Designing a minibinder against NADPH-dependent 7-cyano-7-deazaguanine reductase

The surface our binder covers on NADPH-dependent 7-cyano-7-deazaguanine reductase spans several beta strands and the loop at the end of the target's chain. The binder is an 83-residue miniprotein with two helices.

Target sequence: MSEINQIRLLDHFNNPEKKNEYLIKIKVPEFTCLCPKTGQPDFATLYIKYVPNELCIELKSLKLYVASFRQVGTFHEAVTNQICNDLSKIIAPYYLKVRAKFNVRGGIYTTVECSVTADNWHDRNNLI

Starting binder: NDYYGDESRFKTPRARRLARIIHRLQRRIRRYKEQIDDDEVAMDPKDKEAVAAQERKAARSNRVIRRLLRRLKKYQRMLEAAQ

A model of the two together, with the target as the first chain:
């Protein structure tokens, strides 16, 4: 099993408001990947929210990262978890949640949601 | 797990009681926030009547959330003072 090169596209920058805890919400309306069984495109909206520690997601790199999945055959469950894990690995946030709302396929709508919370962090400011 | 839900972190009966209240308030706030998110995800954004209805429901829920947050912050301050 090899690590997928997509994570290498992600970049970050130093959190400019390190003294404050705050919530960042990102909406990615045009996520696309391929059905692993049929090769047909799957479309989704990604909702990403996180509480940064030292690092924030660099948005141009996020756009490139998201676009890199267009030719990837993957299950909805797998790709949503991969995105959550990749983002968590790159920026080590206090909290991260990724929700993917996939467009209807075969009469079924799928929403997949993943979250990560840092071991020594709690939401003292009631952000999430 | 939620910080306030782990009663072993709090040393006195008063602190544990306050933590339980905070935990319950956090759960109530989370339920409202999740409902707003779920409604937004489920809604057809091209159906203008559904969008307007969702916005009105979210506004009502947000007023409740703000009230609950004020109570939550009061209990958090009380817990801090009790430790």
């Amino acid at each position: 099993m090899s690590e997928i090169n997509q994570i290498r596209l992600l970049d970050h920058f130093n959190n400019p408001e390190k003294k404050n805890e705050y919530l960042i919400k990102i909406k990615v309306p045009e996520f696309t990947c391929l059905c692993p069984k049929t090769g047909q495109p799957d479309f989704a909206t990604l909702y990403i929210k996180y509480v940064p520690n030292e690092l924030c997601i660099e948005l141009k790199s996020l756009k490139l990262y998201v676009a890199s999945f267009r030719q990837v055959g993957t299950f909805h469950e797998a790709v949503t978890n991969q995105i959550c894990n990749d983002l968590s690995k790159i920026i080590a946030p206090y909290y991260l949640k990724v929700r993917a709302k996939f467009n209807v396929r075969g009469g079924i709508y799928t929403t997949v949601e993943c979250s990560v919370t840092a071991d020594n962090w709690h939401d003292r400011n009631n952000l999430i | 797990n939620d910080y306030y839900g782990d009663e072993s972190r709090f040393k006195t009966p008063r602190a544990r009681r306050l933590a339980r209240i905070i935990h319950r308030l956090q759960r109530r706030i989370r339920r409202y926030k999740e409902q707003i998110d779920d409604d937004e995800v489920a809604m057809d954004p091209k159906d203008k009547e559904a969008v307007a209805a969702q916005e009105r429901k979210a506004a009502r829920s947000n007023r409740v959330i703000r009230r609950l947050l004020r109570r939550l912050k009061k209990y958090q301050r009380m817990l801090e003072a009790a430790q």

Every structure and outcome here reflects a computer's prediction of the interface, and none comes from an experiment. Mutations are always in the binder. Each variant is built on and compared with the reference, the best design so far, which at first is the starting binder.

1. What happens when we put K33L and D37Q into the first helix? The modelled interaction gets weaker. In the reference, binder Lys33 rests against target Ile128, and binder Asp37 makes a backbone hydrogen bond to target Arg99. The variant removes both charges and cannot be placed reliably on the target, so we cannot tell which mutation matters.

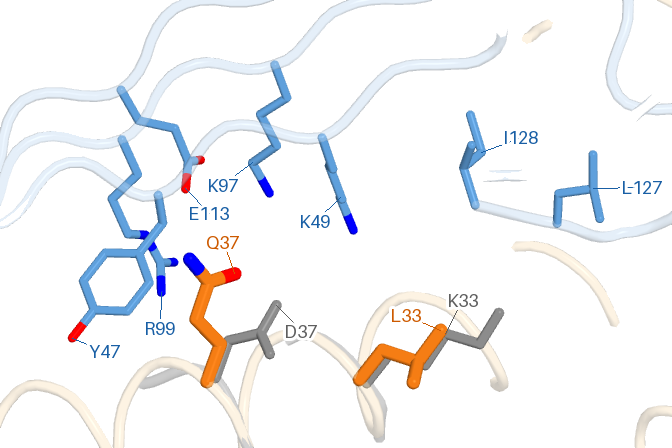
K33L and D37Q laid onto the reference pose near target Arg99 and Ile128, with old side chains gray, new ones orange and target residues blue. In every panel, a dashed line is a polar contact in that particular model; only those that persist from model to model count as bonds in the text.

2. How about Y3T, Y4L and Q76L? Together they make the modelled interaction much weaker. The binder's loop residues Tyr3 and Tyr4 meet target His122, the first closely and the second lightly, while Gln76 in its second helix grazes target Arg124 and Asn126. Losing aromatic rings beside the histidine may be costly, but the variant's placement is too uncertain to confirm that.

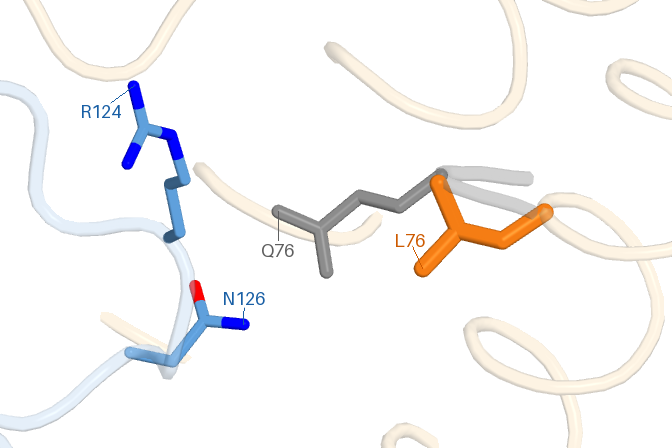
Q76L beside target Arg124 and Asn126.

3. What do Y4H, K33W and K73F do? They greatly weaken the modelled interaction, leaving no dependable binding geometry. Beforehand, binder Tyr4 brushes target His122, binder Lys33 lies against target Ile128, and binder Lys73 has no lasting partner. Tryptophan may be too bulky at position 33, though it is not tested alone.

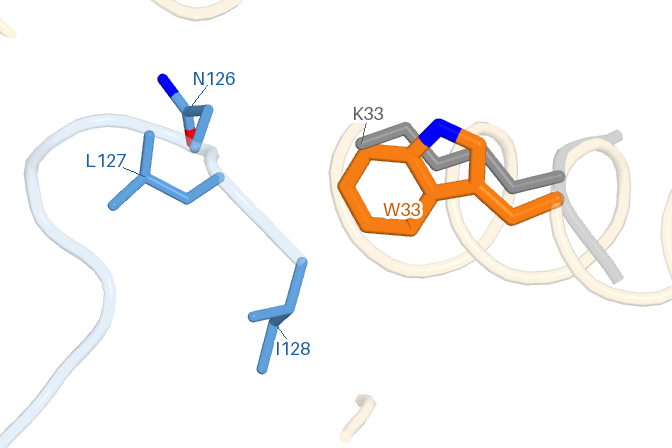
K33W laid onto the reference pose near target Asn126, Leu127 and Ile128.

4. Does M43V, in a binder loop, make a difference? The modelled interaction stays about the same. Methionine only skims target Lys101, and the shorter valine makes no persistent contact. Binder Asp37 loses its hydrogen bond to target Arg99, and binder Val41 its packing there, without evident cost. The starting binder remains the reference.

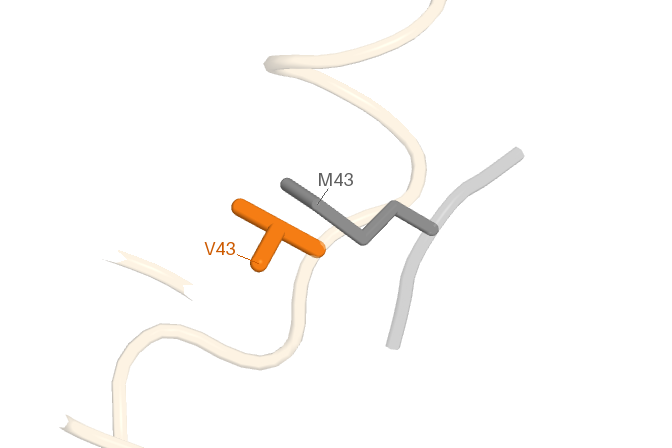
M43V, with no target residue near enough to draw.

5. What follows from D37E and P45E? The modelled interaction gets stronger. Binder Glu37 keeps the backbone hydrogen bond to target Arg99 and adds salt bridges to target Lys49 and Lys97, plausibly because glutamate reaches one carbon farther than aspartate. In the binder's loop, Glu45 pairs with target Lys27, where proline had no stable partner. Both acids suit these positively charged strands, and both enter the reference, their shares of the gain unknown.

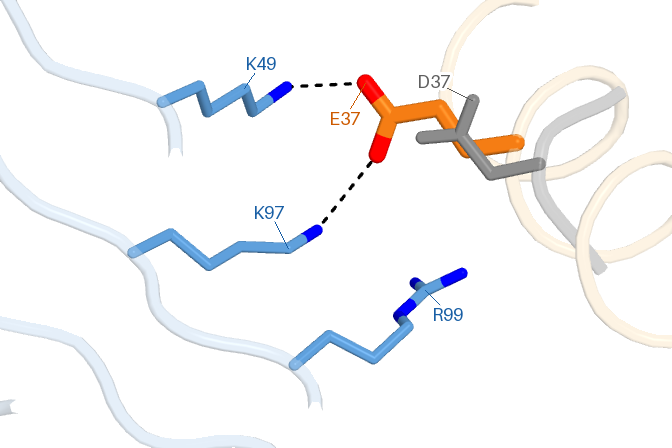
D37E with target Lys49, Lys97 and Arg99.

6. Where do Q26L, A42Q and Q76S take us? To a much weaker modelled interaction, with no trustworthy placement. Gln26, in the binder's first helix, hydrogen-bonds to target Asn126, which a leucine side chain cannot do. Binder Ala42 and Gln76 make only glancing contacts, so that bond is a reasonable suspect, though an unproven one.

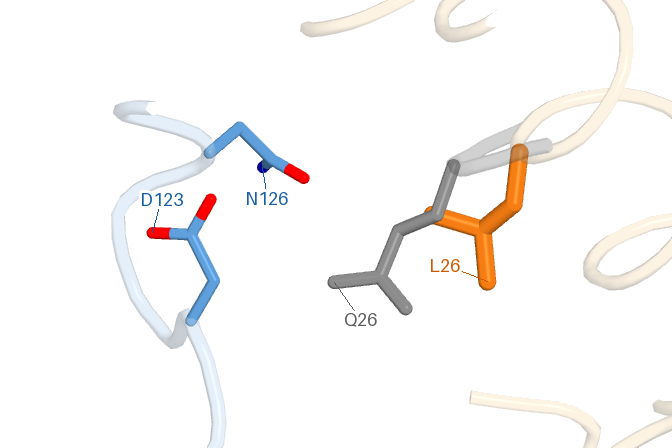
Q26L near target Asp123 and Asn126.

7. What would you expect from E37S, E45D and L72H? The modelled interaction weakens. Binder Ser37 hydrogen-bonds to target Arg99 but gives up the salt bridges to target Lys49 and Lys97. The shorter Asp45 loses target Lys27 and merely brushes target Tyr47. New hydrogen bonds, from binder His72 to target Asn126 and from binder Gln26 to the backbone of target Asp123, apparently fail to repay the lost charge pairing.

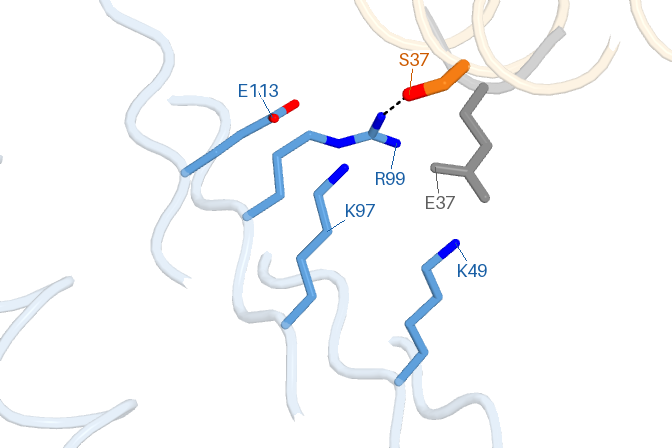
E37S among target Lys49, Lys97, Arg99 and Glu113.

8. And V41M alone, in the first helix? The modelled interaction is essentially unchanged, so the reference keeps valine. Either side chain nestles against target Tyr47, Arg99 and Lys101, and the backbone hydrogen bond to Lys101 persists. That aromatic ring and the long carbon stems of the basic residues seem to accept either hydrophobic shape.

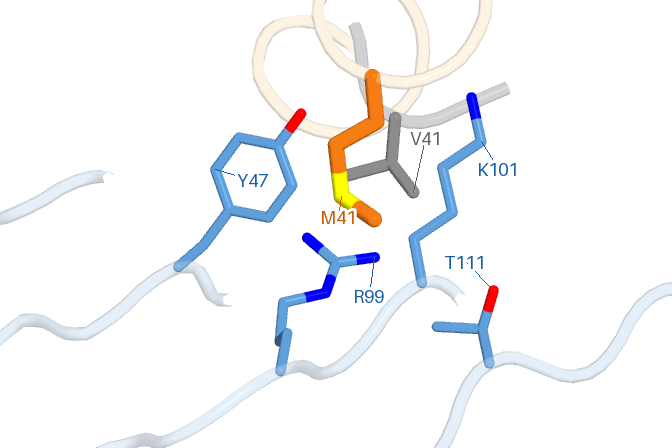
V41M against target Tyr47, Arg99 and Lys101.

9. How does the binder respond to N1H and Y3H at its N-terminus? Its modelled interaction becomes weaker. Binder Asn1 and Tyr3 both lean on target His122; afterwards, His1 meets target Thr117 instead, while His3 keeps the old partner. The shift or the smaller ring at position 3 may loosen this packing, but the contacts do not settle it.

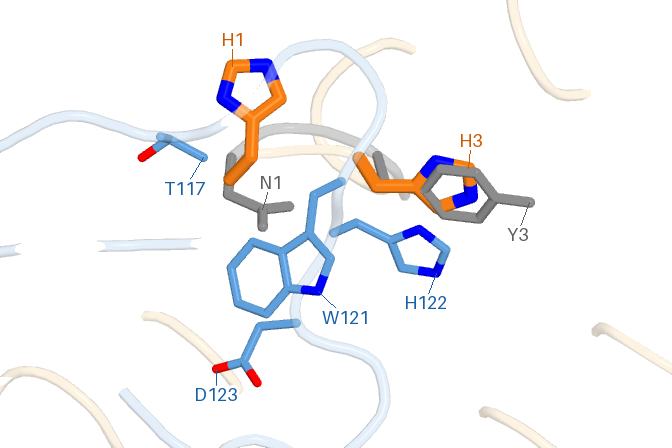
N1H and Y3H near target Thr117 and His122.

10. What comes of N1Y, A42R and E45W? A weaker modelled interaction. Binder Tyr1 extends its packing beyond target His122 to Thr117 and Trp121, and binder Arg42, like alanine, hardly reaches target Lys101. Binder Trp45, however, gives up the salt bridge to target Lys27 and finds no replacement. As in variant 7, a decline accompanies the loss of Glu45, suggesting that its charge and reach are useful.

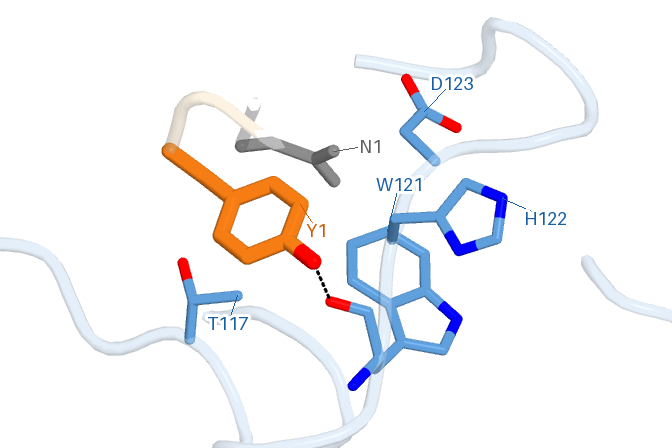
N1Y with target Thr117, Trp121 and His122.

11. What does L72F do in the second helix? It makes the modelled interaction much stronger and joins the reference. Phenylalanine sits against target Asn126 as leucine did, perhaps offering the flat amide a broader face. Elsewhere, binder Gln26 gains a hydrogen bond to the backbone of target Asp123, and binder Glu37 settles against target Arg99. This lone mutation earns the credit, although the Gln26 bond also appears in variant 7 and so guarantees nothing.

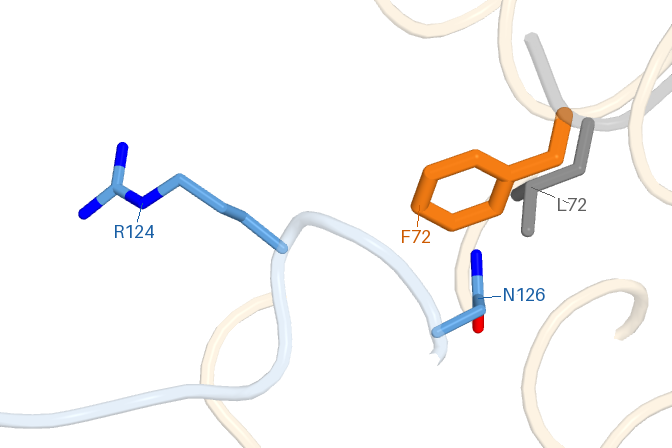
L72F beside target Arg124 and Asn126.

12. What if we combine D38L, V41M and K73R? The modelled interaction holds roughly level, and the reference stands. Binder Leu38 forfeits aspartate's salt bridge to target Arg99, but binder Glu34 now pairs with target Lys97 and Arg99, which may compensate. Binder Met41 keeps valine's contacts, and position 73 stays unengaged. Binder Asn1 gains a hydrogen bond to the backbone of target Asp123, while binder Glu37 loses its packing against Arg99.

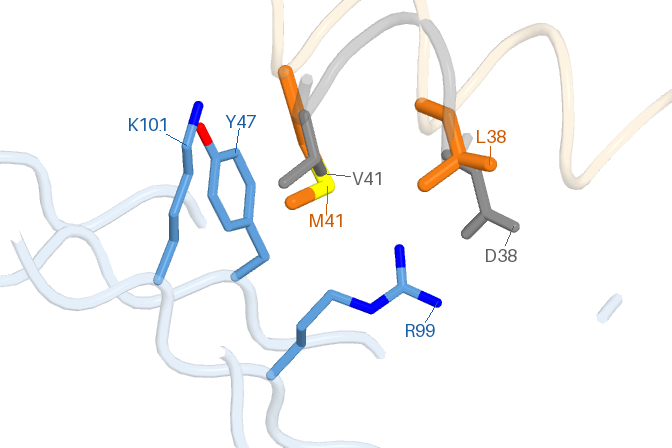
V41M and D38L with target Tyr47, Arg99 and Lys101.

13. How do K33I, A42S and F72Y fare? The modelled interaction is far weaker. Binder Lys33 hydrogen-bonds to the backbone of target Asn126, whereas isoleucine only grazes that loop. Binder Tyr72 keeps its packing and adds contact with target Arg124, including a hydrogen bond to its backbone, and binder Ser42 remains marginal. The lost lysine bond or the cost of accommodating a hydroxyl could be responsible.

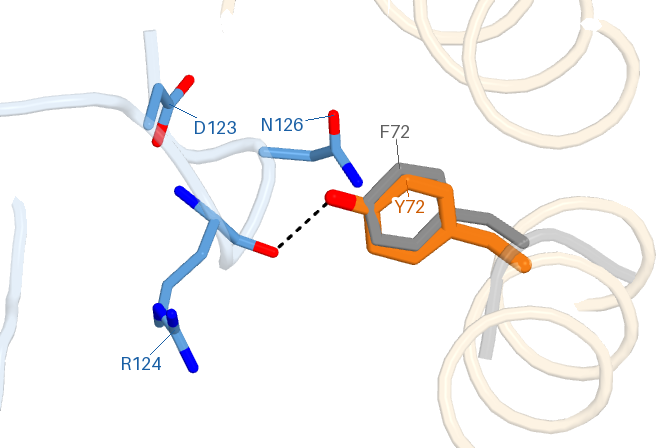
F72Y near target Asp123, Arg124 and Asn126.

14. What about D38L with F72L? This pair sharply weakens the modelled interaction. Binder Glu34 again takes over charge pairing from position 38, and binder Leu72 still meets target Asn126. But binder Gln26 loses its bond to target Asp123, and binder Glu37 and Val41 stop packing against target Arg99. Since D38L is tolerated in variant 12, removing phenylalanine is the likelier cause.

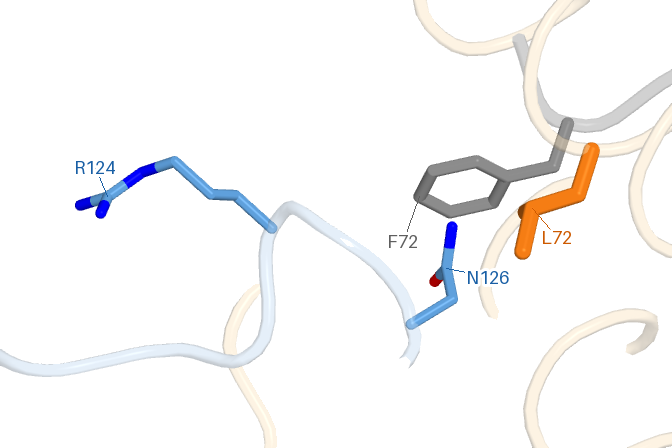
F72L with target Arg124 and Asn126.

15. What is the effect of K33H and E37R? The modelled interaction becomes far weaker, and no credible bound arrangement emerges. Binder Glu37 pairs with target Lys49 and Lys97 in the reference, so arginine there probably meets repulsion. Replacing binder Lys33 also puts its bond to the backbone of target Asn126 at risk, and the two effects cannot be separated.

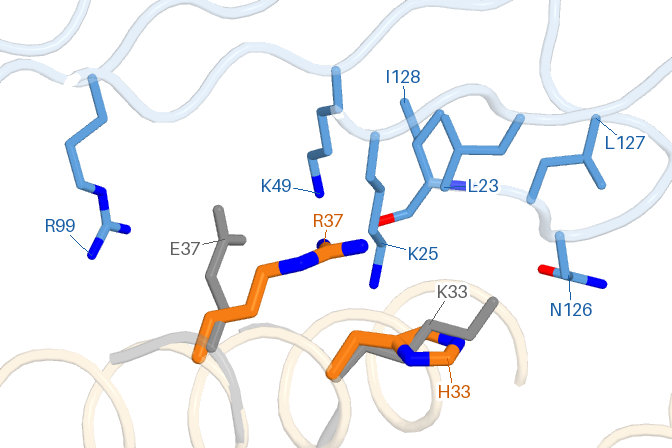
E37R and K33H laid onto the reference pose near target Lys49, Arg99 and Asn126.

16. Do R30E and A42K, both in the first helix, change anything? Yes, the modelled interaction gets much weaker. Binder Arg30 lightly touches target Asp123, and glutamate loses that contact; position 42 still just skims target Lys101. Binder Gln26 also loses its hydrogen bond to target Asn126. Each mutation brings a charge near a like charge, so repulsion may matter even where direct contact is slight.

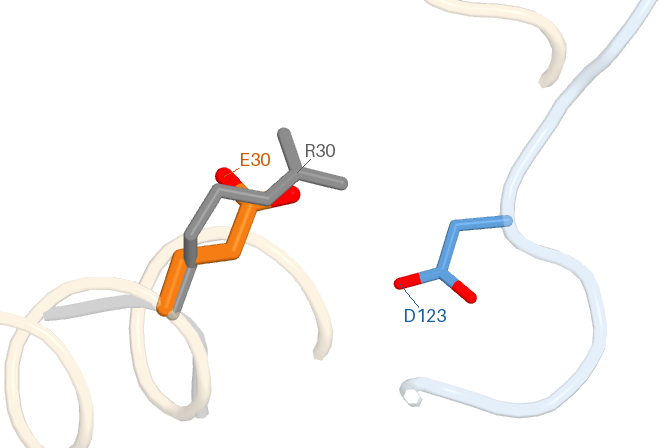
R30E near target Asp123.

17. How do N62E, V64I and F72L play out in the second helix? They leave the modelled interaction much weaker. Binder positions 62 and 64 have no sustained target contact before or after. Binder Leu72 stays against target Asn126, but the Gln26 hydrogen bond and Glu37 packing that the binder gained with phenylalanine disappear. The echo of variant 14 points toward F72L.

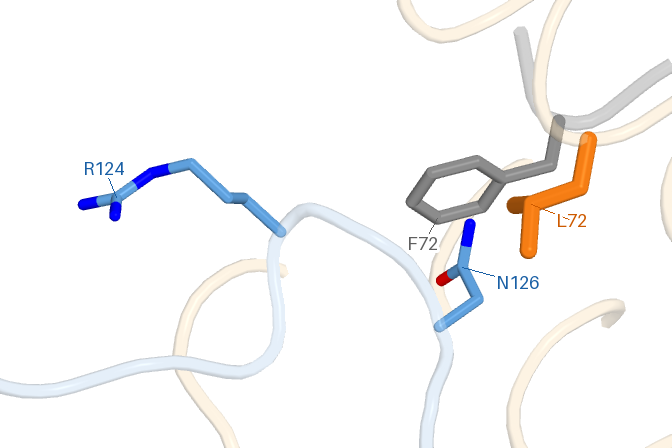
F72L beside target Arg124 and Asn126.

18. What do we get from D38L, V41M and L69G? A stronger modelled interaction, and all three pass into the reference. Binder Leu38 drops the salt bridge to target Arg99, binder Glu34 pairs with target Lys97 and Arg99, and binder Met41 preserves valine's contacts. In the second helix, Gly69 gives up leucine's packing against target Asn126. Variant 12 differs only in carrying K73R instead of L69G, which hints that trimming position 69 helps, but the contacts do not explain why.

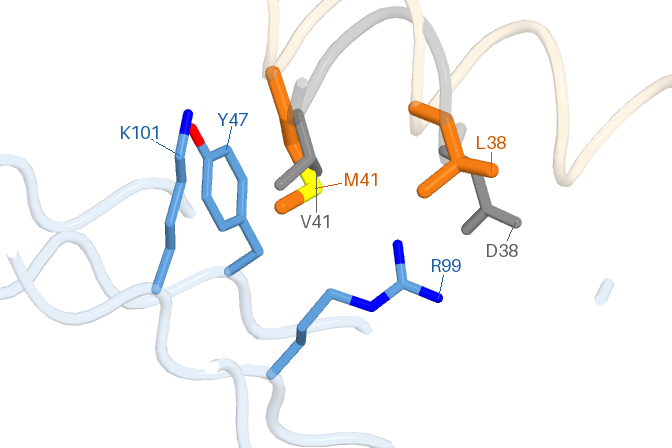
V41M and D38L against target Tyr47, Arg99 and Lys101.

19. What happens with R30H and E34Y? The modelled interaction weakens. Binder His30 forms a hydrogen bond to target Asp123, which arginine only brushed. Binder Tyr34, though, trades the salt bridges to target Lys97 and Arg99 for faint contact. Those bridges seem worth more than the new bond, even though binder Glu34 sits near the like charge of target Glu113.

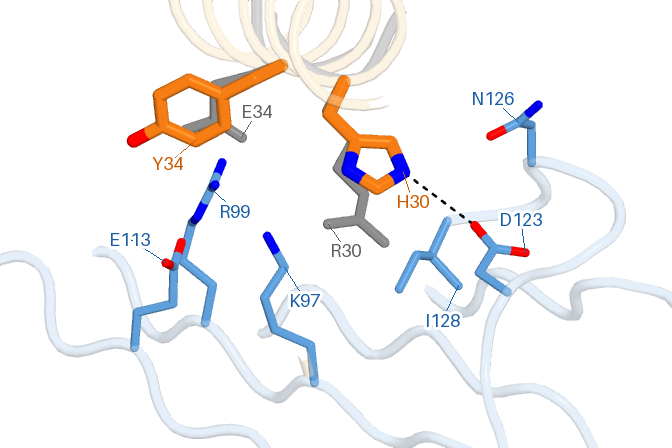
E34Y and R30H with target Lys97, Arg99, Glu113 and Asp123.

The best design overall is variant 18, carrying D37E, D38L, V41M, P45E, L69G and L72F. Its modelled interaction is much stronger than the starting binder's, and its interface is predicted with confidence.

Final binder: NDYYGDESRFKTPRARRLARIIHRLQRRIRRYKEQIELDEMAMDEKDKEAVAAQERKAARSNRVIRRLGRRFKKYQRMLEAAQ

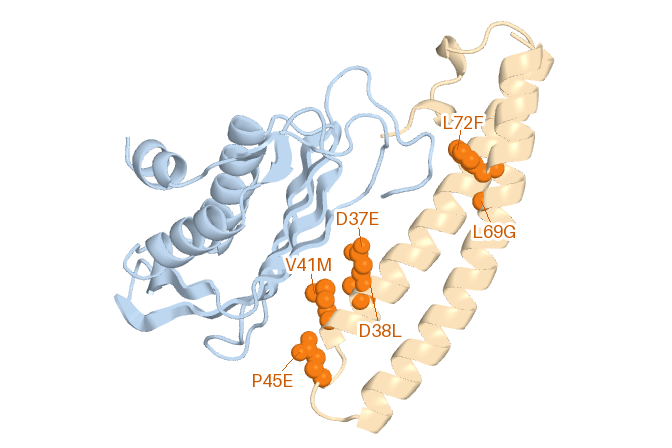
The whole final complex, with the target pale blue, the binder pale orange and side chains that differ from the start as orange spheres.

So what does this target want from a binder? Along its strands, the predictions favor long acidic side chains: binder Glu37 facing target Lys49, Lys97 and Arg99, binder Glu34 facing target Lys97 and Arg99, and binder Glu45 facing target Lys27. With Glu34 engaged, position 38 can do without its charge. Position 41 accepts hydrophobic valine or methionine against target Tyr47, Arg99 and Lys101.

At the target's terminal loop, the clearest predicted preference is for binder Phe72 against target Asn126. Around it, the binder's polar Gln26, Lys33 and Gln76 supply hydrogen bonds, largely to the target's backbone. Binder Ile29 adds packing against Asn126, and binder Tyr3 and Tyr4 rest against target His122.

The predictions disfavor shortening the glutamates or removing their charge, placing like charges opposite each other, and replacing the binder's Tyr3, Gln26, Lys33 or Phe72. Most of these warnings rest on combined mutations, so they are less certain than the gain from phenylalanine. Several variants add a hydrogen bond and still bind more weakly in prediction, so weigh each new contact against what is given up.